The site on the biofilm growth-associated repressor posed a mixed chemical problem: its helices presented a patch of leucine and valine side chains bordered by acids, arginines and amides. A binder had to cover the nonpolar surface while finding partners for the polar groups around it.

Target sequence: MAVKASTRTAVATRPSPPKSRSAKVADQRFQQAKRASILLKHVSDPTRLQVILILSEGERHVGALCEQLSQSQPAVSHHLALLRHGNIIAPRRQGKNNFYSLTETGADLARVVKNLIG

Starting minibinder, 69 residues: MRFSRETLERMVRDAEETFERLRGSSDESRRLVAEVYAEILIEAAEESGPELEDLARRLRRALREFRAS

This is the structural model for those sequences.
Amino acid sequence: MAVKASTRTAVATRPSPPKSRSAKVADQRFQQAKRASILLKHVSDPTRLQVILILSEGERHVGALCEQLSQSQPAVSHHLALLRHGNIIAPRRQGKNNFYSLTETGADLARVVKNLIG
Amino acid sequence: MRFSRETLERMVRDAEETFERLRGSSDESRRLVAEVYAEILIEAAEESGPELEDLARRLRRALREFRAS
Repeated sequence: MAVKASTRTAVATRPSPPKSRSAKVADQRFQQAKRASILLKHVSDPTRLQVILILSEGERHVGALCEQLSQSQPAVSHHLALLRHGNIIAPRRQGKNNFYSLTETGADLARVVKNLIG
Repeated sequence: MRFSRETLERMVRDAEETFERLRGSSDESRRLVAEVYAEILIEAAEESGPELEDLARRLRRALREFRAS
């Protein structure tokens, strides 16, 4: 555990000195681990994983997602918001309809998941 | 999860090709997905026993080089 980072997530016990080369590398690795953790949480959630896999086969209207997932719209919308903020899916509005598709990152993730589960 | 050597080798090649496409890229999200995939494959190879250790070493080297790019 390092109490050293000048980032907003670090706990510092002293005034923040200028960062050394080693401190910069350690901070970058910590931020990468945090991002990986968030990414992995998406695929470990059964509903969000189902959304990713459904969308890997093509764009879907929100109503179709609710139907395929057998879940209420508020429940599905919560998961879609998390995936959107994670840059895994993107919305597309066409008239009154909201459609969702995978981003490039989401497509990469779906491909990895498909390879791993066979 | 257990993979045959043929399947794991194919996935390792796929991960290496992804590293080549993203080499030097500033798209940190796509780089992260590629790195996580490689780490999962390395662990799978190491857990399968000594006959797949060469694949683990190969991919570990590629990952190290990718992170440096």

All target–binder structures here were computer models, and every outcome was predicted from them rather than measured. Each mutant was built on and compared with the best design so far, called the reference. The first reference was the starting design, which met the target mainly through helices 1 and 2.

## D14S/R30K

D14S/R30K lowered predicted affinity sharply. Binder Asp14, in helix 1, had formed a salt bridge with target Arg111 and a hydrogen bond to Asn115, while binder Arg30, in helix 2, had paired with target Glu104 and Asp108. The mutant could not be placed reliably, and neither edit could be blamed alone.

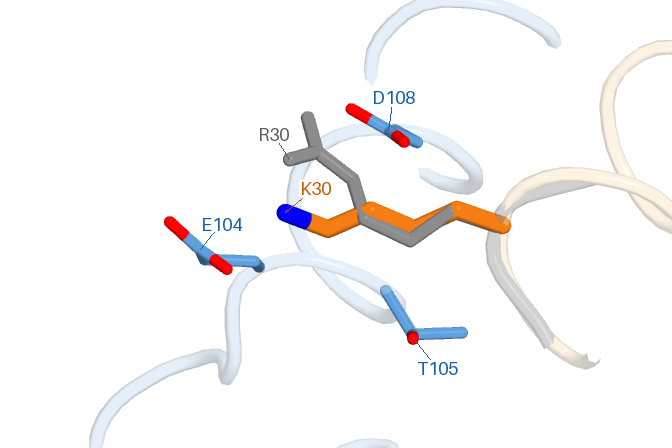
R30K overlaid on the reference pose, with the old side chain gray, the new one orange, and target Glu104, Thr105 and Asp108 blue. These views use one predicted model apiece and draw its polar contacts as dashes; the description keeps to bonds found in a majority of the models.

## Y37F

With Y37F, predicted binding was much weaker. Tyr37, in binder helix 2, had rested against target Val112 and Leu116 and hydrogen-bonded to Asn115. Phenylalanine kept the ring, yet no dependable complex emerged, suggesting that the hydroxyl helped anchor the binder.

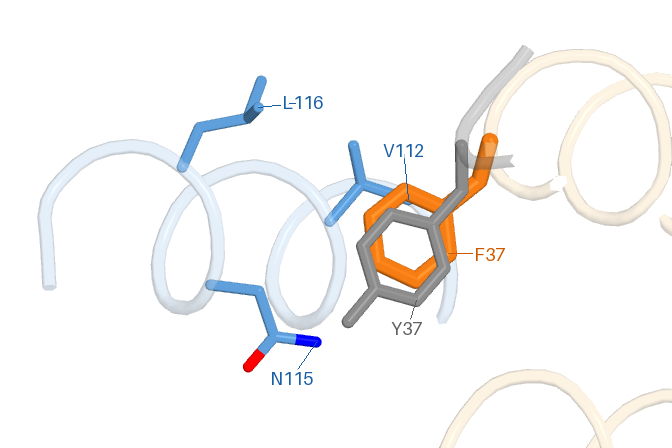
Y37F beside target Val112, Asn115 and Leu116.

## M1V/D14Q

Predicted affinity decreased steeply with M1V/D14Q. The binder's terminal Met1 had only grazed target Leu116, so removing the acid facing target Arg111 and Asn115 seemed the likelier cause. The edits were not separated, however, and the mutant's placement was uncertain.

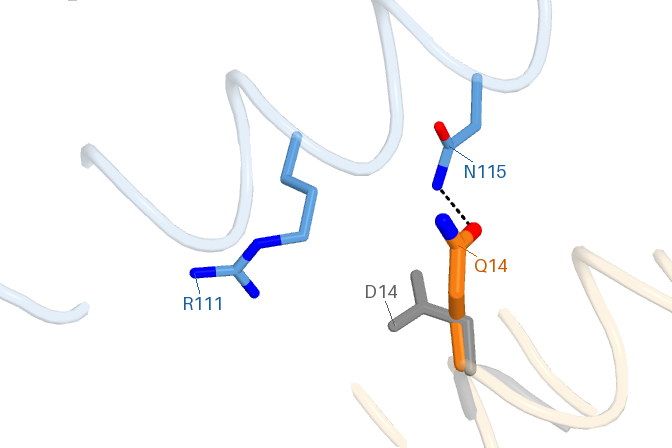
D14Q near target Arg111 and Asn115.

## F3V/E28Q

F3V/E28Q gave much lower predicted affinity. Phe3, in the binder's opening loop, had leaned on target Leu116, whereas valine made no lasting contact. Binder residue 28 skimmed target Arg35 both before and after, which pointed to lost nonpolar packing as the probable cost.

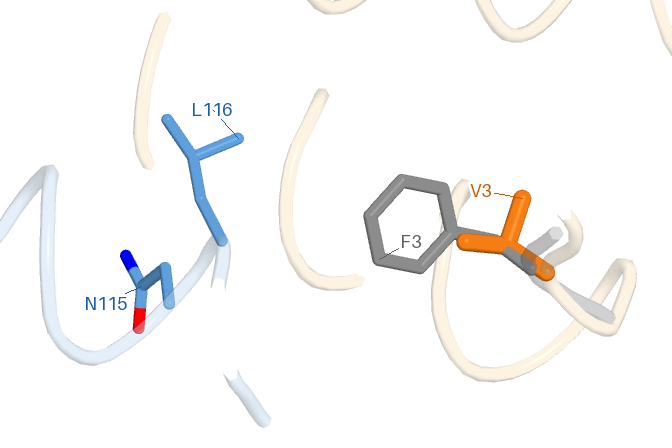
F3V with target Asn115 and Leu116.

## R30T/E35Q

Predicted binding was far weaker for R30T/E35Q, and no clear binding mode remained. Short, neutral threonine could not reproduce the salt bridges from binder Arg30 to target Glu104 and Asp108. Glu35, also in binder helix 2, had hydrogen-bonded to target Gln32, so both edits may have contributed.

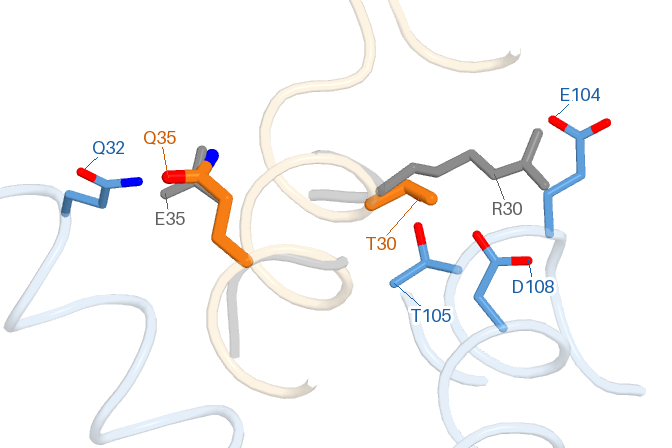
R30T/E35Q overlaid on the reference pose, with target Gln32, Glu104, Thr105 and Asp108.

## D27P/E28M

D27P/E28M greatly decreased predicted affinity. It removed the binder's Asp27 from beside the like-charged target Glu104, along with binder Glu28, which had brushed target Arg35. Proline may have distorted the loop entering helix 2, but there was no trustworthy complex to check.

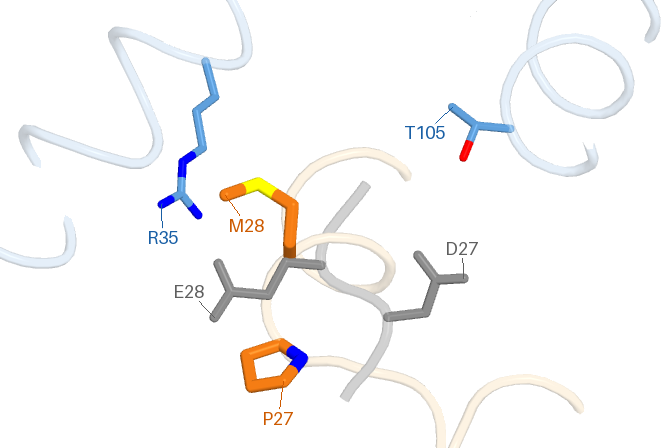
D27P/E28M overlaid on the reference pose, near target Arg35 and Thr105.

## E35Q

On its own, E35Q lowered predicted affinity. The hydrogen bond to target Gln32 faded to a marginal contact, and binder Val33 lost its packing against target Leu39. A charged carboxylate was probably the better acceptor for the target's amide.

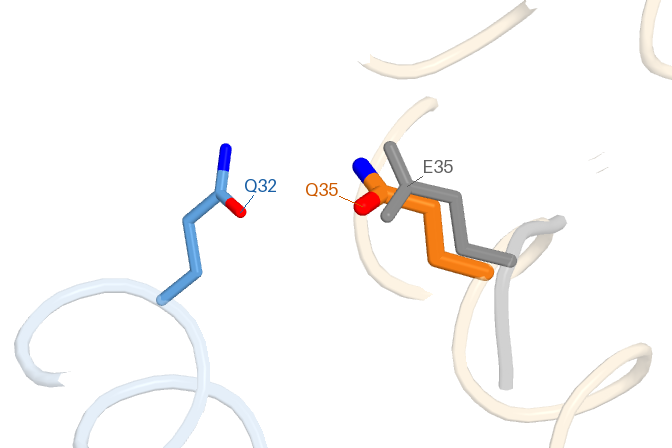
E35Q facing target Gln32.

## V33G

Predicted affinity was far lower after V33G. Val33, in binder helix 2, had sat against target Leu39 and Asp108, and the mutant had no well-defined placement. Glycine could have both left a cavity and loosened the helix.

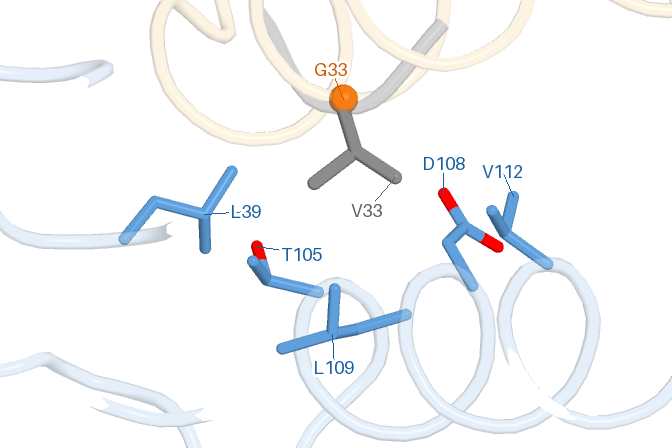
V33G overlaid on the reference pose, among target Leu39, Thr105, Asp108, Leu109 and Val112.

## T18M/D27N

T18M/D27N increased predicted affinity and became the reference. In binder helix 1, Thr18 had scarcely reached target Arg111, but the longer, flexible methionine lay across Asp108, Arg111 and Val112. In the binder's loop, Asn27 removed a negative charge near target Glu104, and binder Leu32 gained packing against target Leu39. Added burial, reduced repulsion or both could have accounted for the gain.

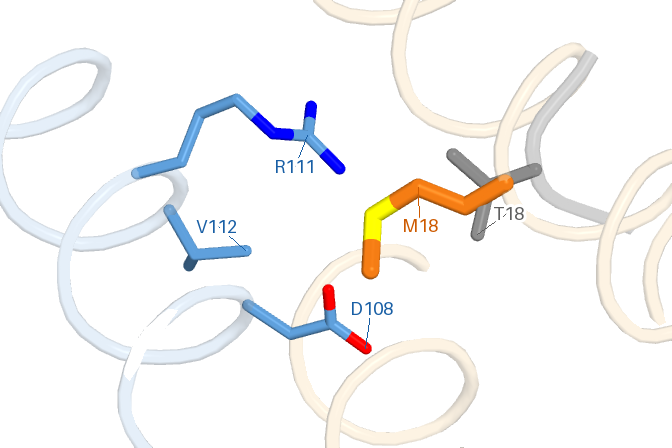
T18M beside target Asp108, Arg111 and Val112.

## T7K/L52A

With T7K/L52A, predicted binding was stronger, and both edits were kept. Thr7 in binder helix 1 had made no stable contact, whereas lysine hydrogen-bonded to the backbone of target Asn115 and Gly118. Binder Phe3 also regained its starting contact with target Leu116. Binder loop residue 52 stayed off the interface, making lysine's long reach the likelier, though unisolated, explanation.

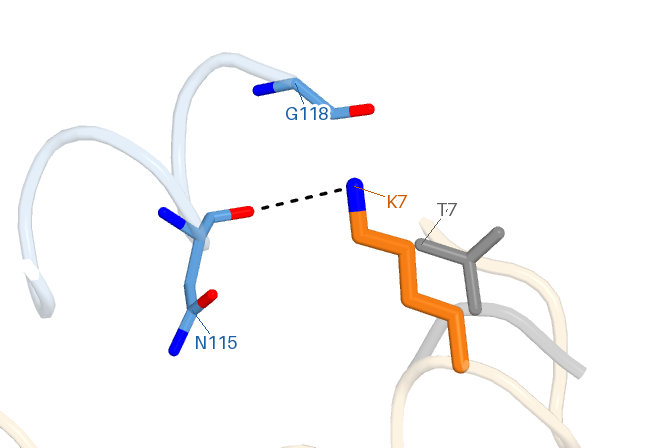
T7K with target Asn115 and Gly118.

## E43S

E43S left predicted affinity about the same and was not adopted. Neither glutamate nor serine at this position in binder helix 2 engaged the target consistently.

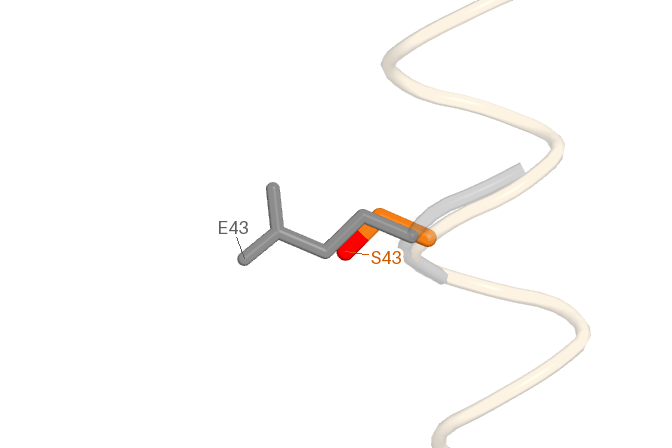
E43S, with no target residue near enough to draw.

## D14W/S29H

Predicted affinity decreased with D14W/S29H. Tryptophan packed against target Arg111 and Val112 but gave up the aspartate's salt bridge and hydrogen bond. Histidine, in binder helix 2, added a hydrogen bond to target Asn87. Meanwhile, binder Lys7 lost its bond to target Asn115, and binder Met18 its packing against target Val112. The new contacts apparently did not repay these losses.

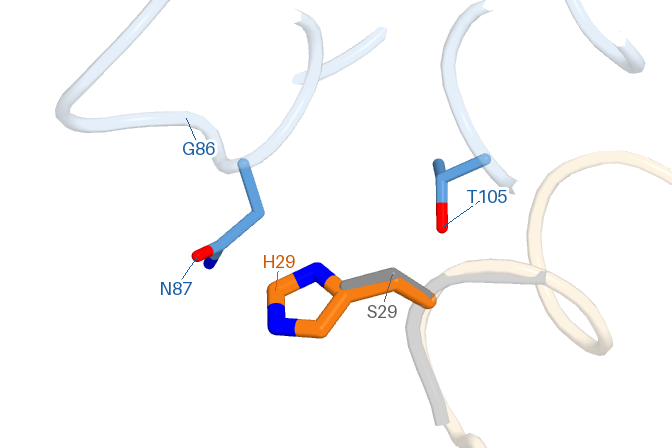
S29H near target Gly86, Asn87 and Thr105.

## Y37E/R67H

Y37E/R67H made predicted binding much weaker, leaving no credible complex. Arg67, in binder helix 3, had hardly touched target Gln32. The more plausible cause was the exchange of an aromatic ring for a charge beside the target's nonpolar Val112 and Leu116.

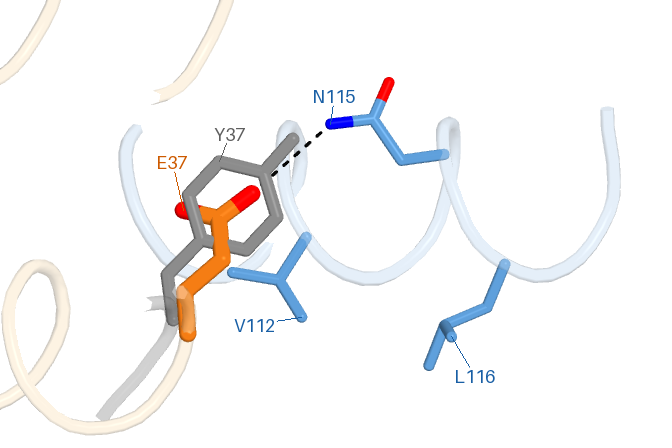
Y37E beside target Val112, Asn115 and Leu116.

## K7H/R30K

For K7H/R30K, predicted affinity was much lower. Histidine shortened the side chain that had reached the target backbone at Asn115 and Gly118, while lysine replaced the arginine spanning target Glu104 and Asp108. With the binder's position unresolved, the two effects could not be told apart.

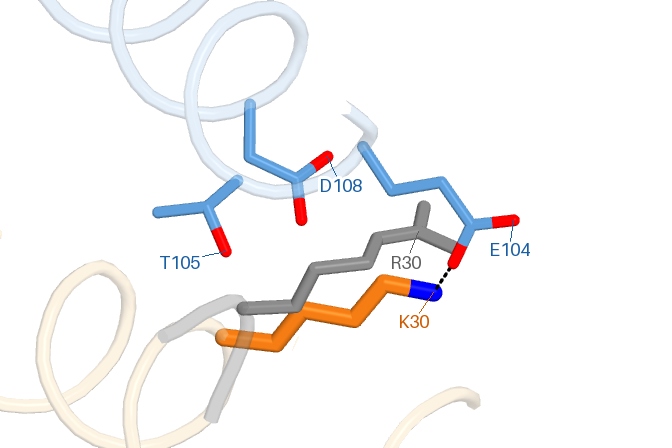
R30K with target Glu104, Thr105 and Asp108.

## D14E

Predicted affinity was essentially unchanged by D14E, so the reference kept Asp14. Glutamate preserved the hydrogen bond to target Asn115 but not the salt bridge with Arg111. That close ion pair therefore seemed dispensable, at least while an acid and its hydrogen bond remained.

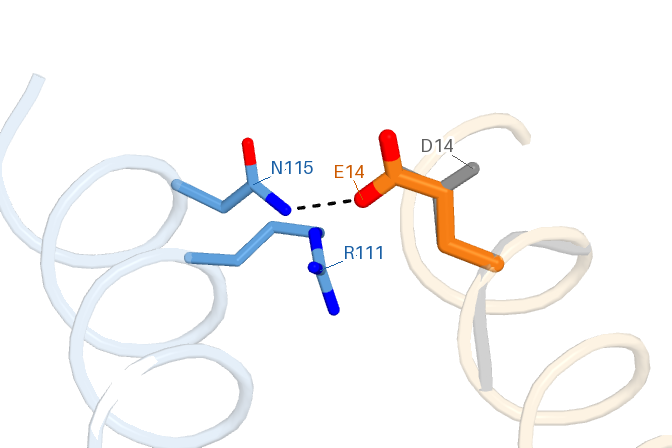
D14E near target Arg111 and Asn115.

## S29G

S29G gave higher predicted affinity and was carried forward. Serine had packed against target Thr105. Glycine made only slight contact there, but neighbouring binder Arg30 gained a backbone hydrogen bond to that threonine. Removing the side chain may have let the start of helix 2 settle closer.

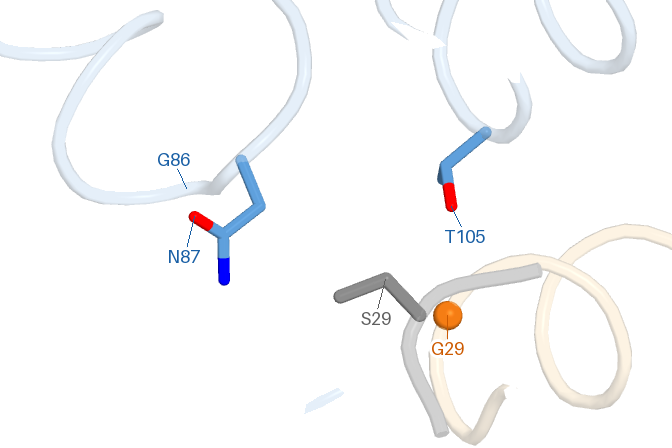
S29G beside target Gly86, Asn87 and Thr105.

## R30K

R30K alone decreased predicted affinity greatly. Lysine kept the packing and both salt bridges, to target Glu104 and Asp108, but the backbone hydrogen bond to Thr105 disappeared, as did packing between binder Met18 and target Arg111. These changes did not fully explain so large a drop. Arginine's broad guanidinium group may have fitted the two acids better.

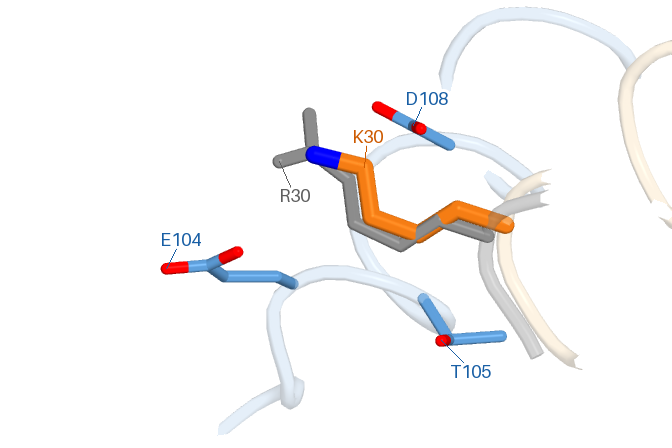
R30K facing target Glu104, Thr105 and Asp108.

## R21E/L32G

Predicted binding was weaker with R21E/L32G. The helix 1 edit removed a positive charge near target Arg111 without creating a lasting contact. In helix 2, glycine gave up leucine's packing against target Arg35, Ala36 and Leu39, which probably outweighed any electrostatic relief. Binder Val36 picked up target Ala36, but binder Met18 and Glu35 lost their interactions with target Arg111 and Gln32, respectively.

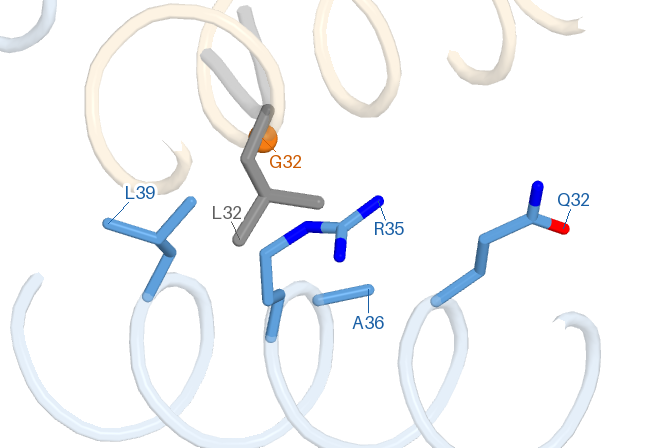
L32G among target Gln32, Arg35, Ala36 and Leu39.

## F3L/L32V

F3L/L32V lowered predicted affinity. Binder Leu3 no longer held target Leu116, and binder Val32 kept target Arg35 and Ala36 but fell short of Leu39. Hydrogen bonds from binder Lys7 to target Asn115 and binder Glu35 to target Gln32 were also lost. New packing by binder Met11 and Val36 apparently could not compensate for the smaller side chains.

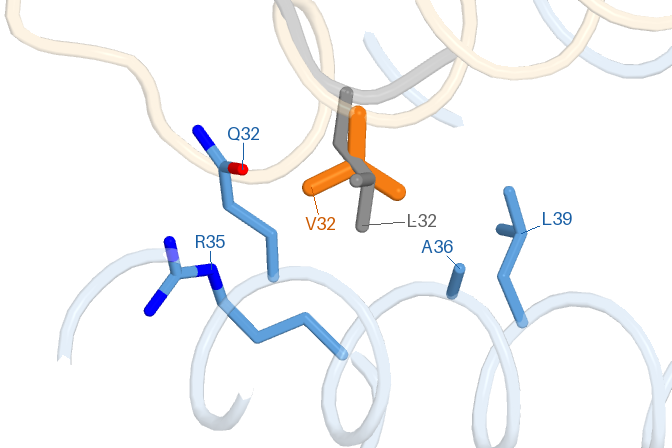
L32V among target Gln32, Arg35, Ala36 and Leu39.

## The resulting design and its interface

The best design carried T7K/T18M/D27N/S29G/L52A. Its predicted affinity was far higher than that of the starting design, and its interface was modelled with confidence.

Final sequence: MRFSREKLERMVRDAEEMFERLRGSSNEGRRLVAEVYAEILIEAAEESGPEAEDLARRLRRALREFRAS

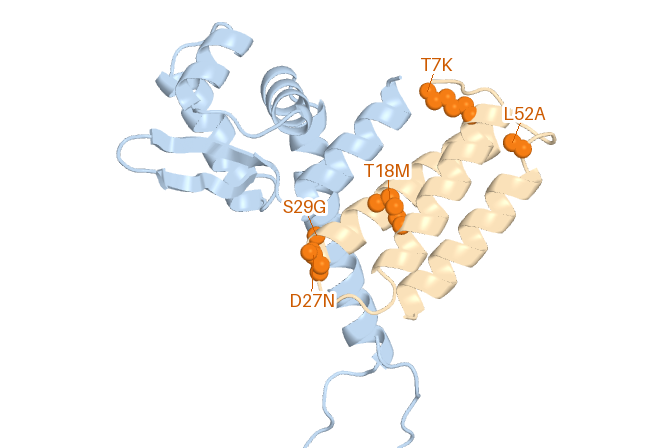
The whole final complex, with the target pale blue, the binder pale orange, and side chains that differ from the start as orange spheres.

The predictions favored a nonpolar face on binder helix 2, with Leu32, Val33, Val36, Tyr37 and Ile40 covering target Leu39, Leu40, Leu109, Val112 and Leu116. Binder Phe3 and Met18 extended that packing. Single edits most strongly supported tyrosine at binder position 37, valine at 33 and arginine at 30, and also favored glycine at 29 and glutamate at 35. Either acid served at binder position 14, opposite target Asn115. Support for binder Phe3, Lys7, Met18, a neutral Asn27 and Leu32 came only from paired edits.

The predictions argued against shrinking the nonpolar anchors or exchanging the acid at binder position 14 for a neutral side chain. They also disfavored seemingly conservative swaps that removed the hydroxyl of binder Tyr37, the guanidinium of Arg30 or the charge of Glu35.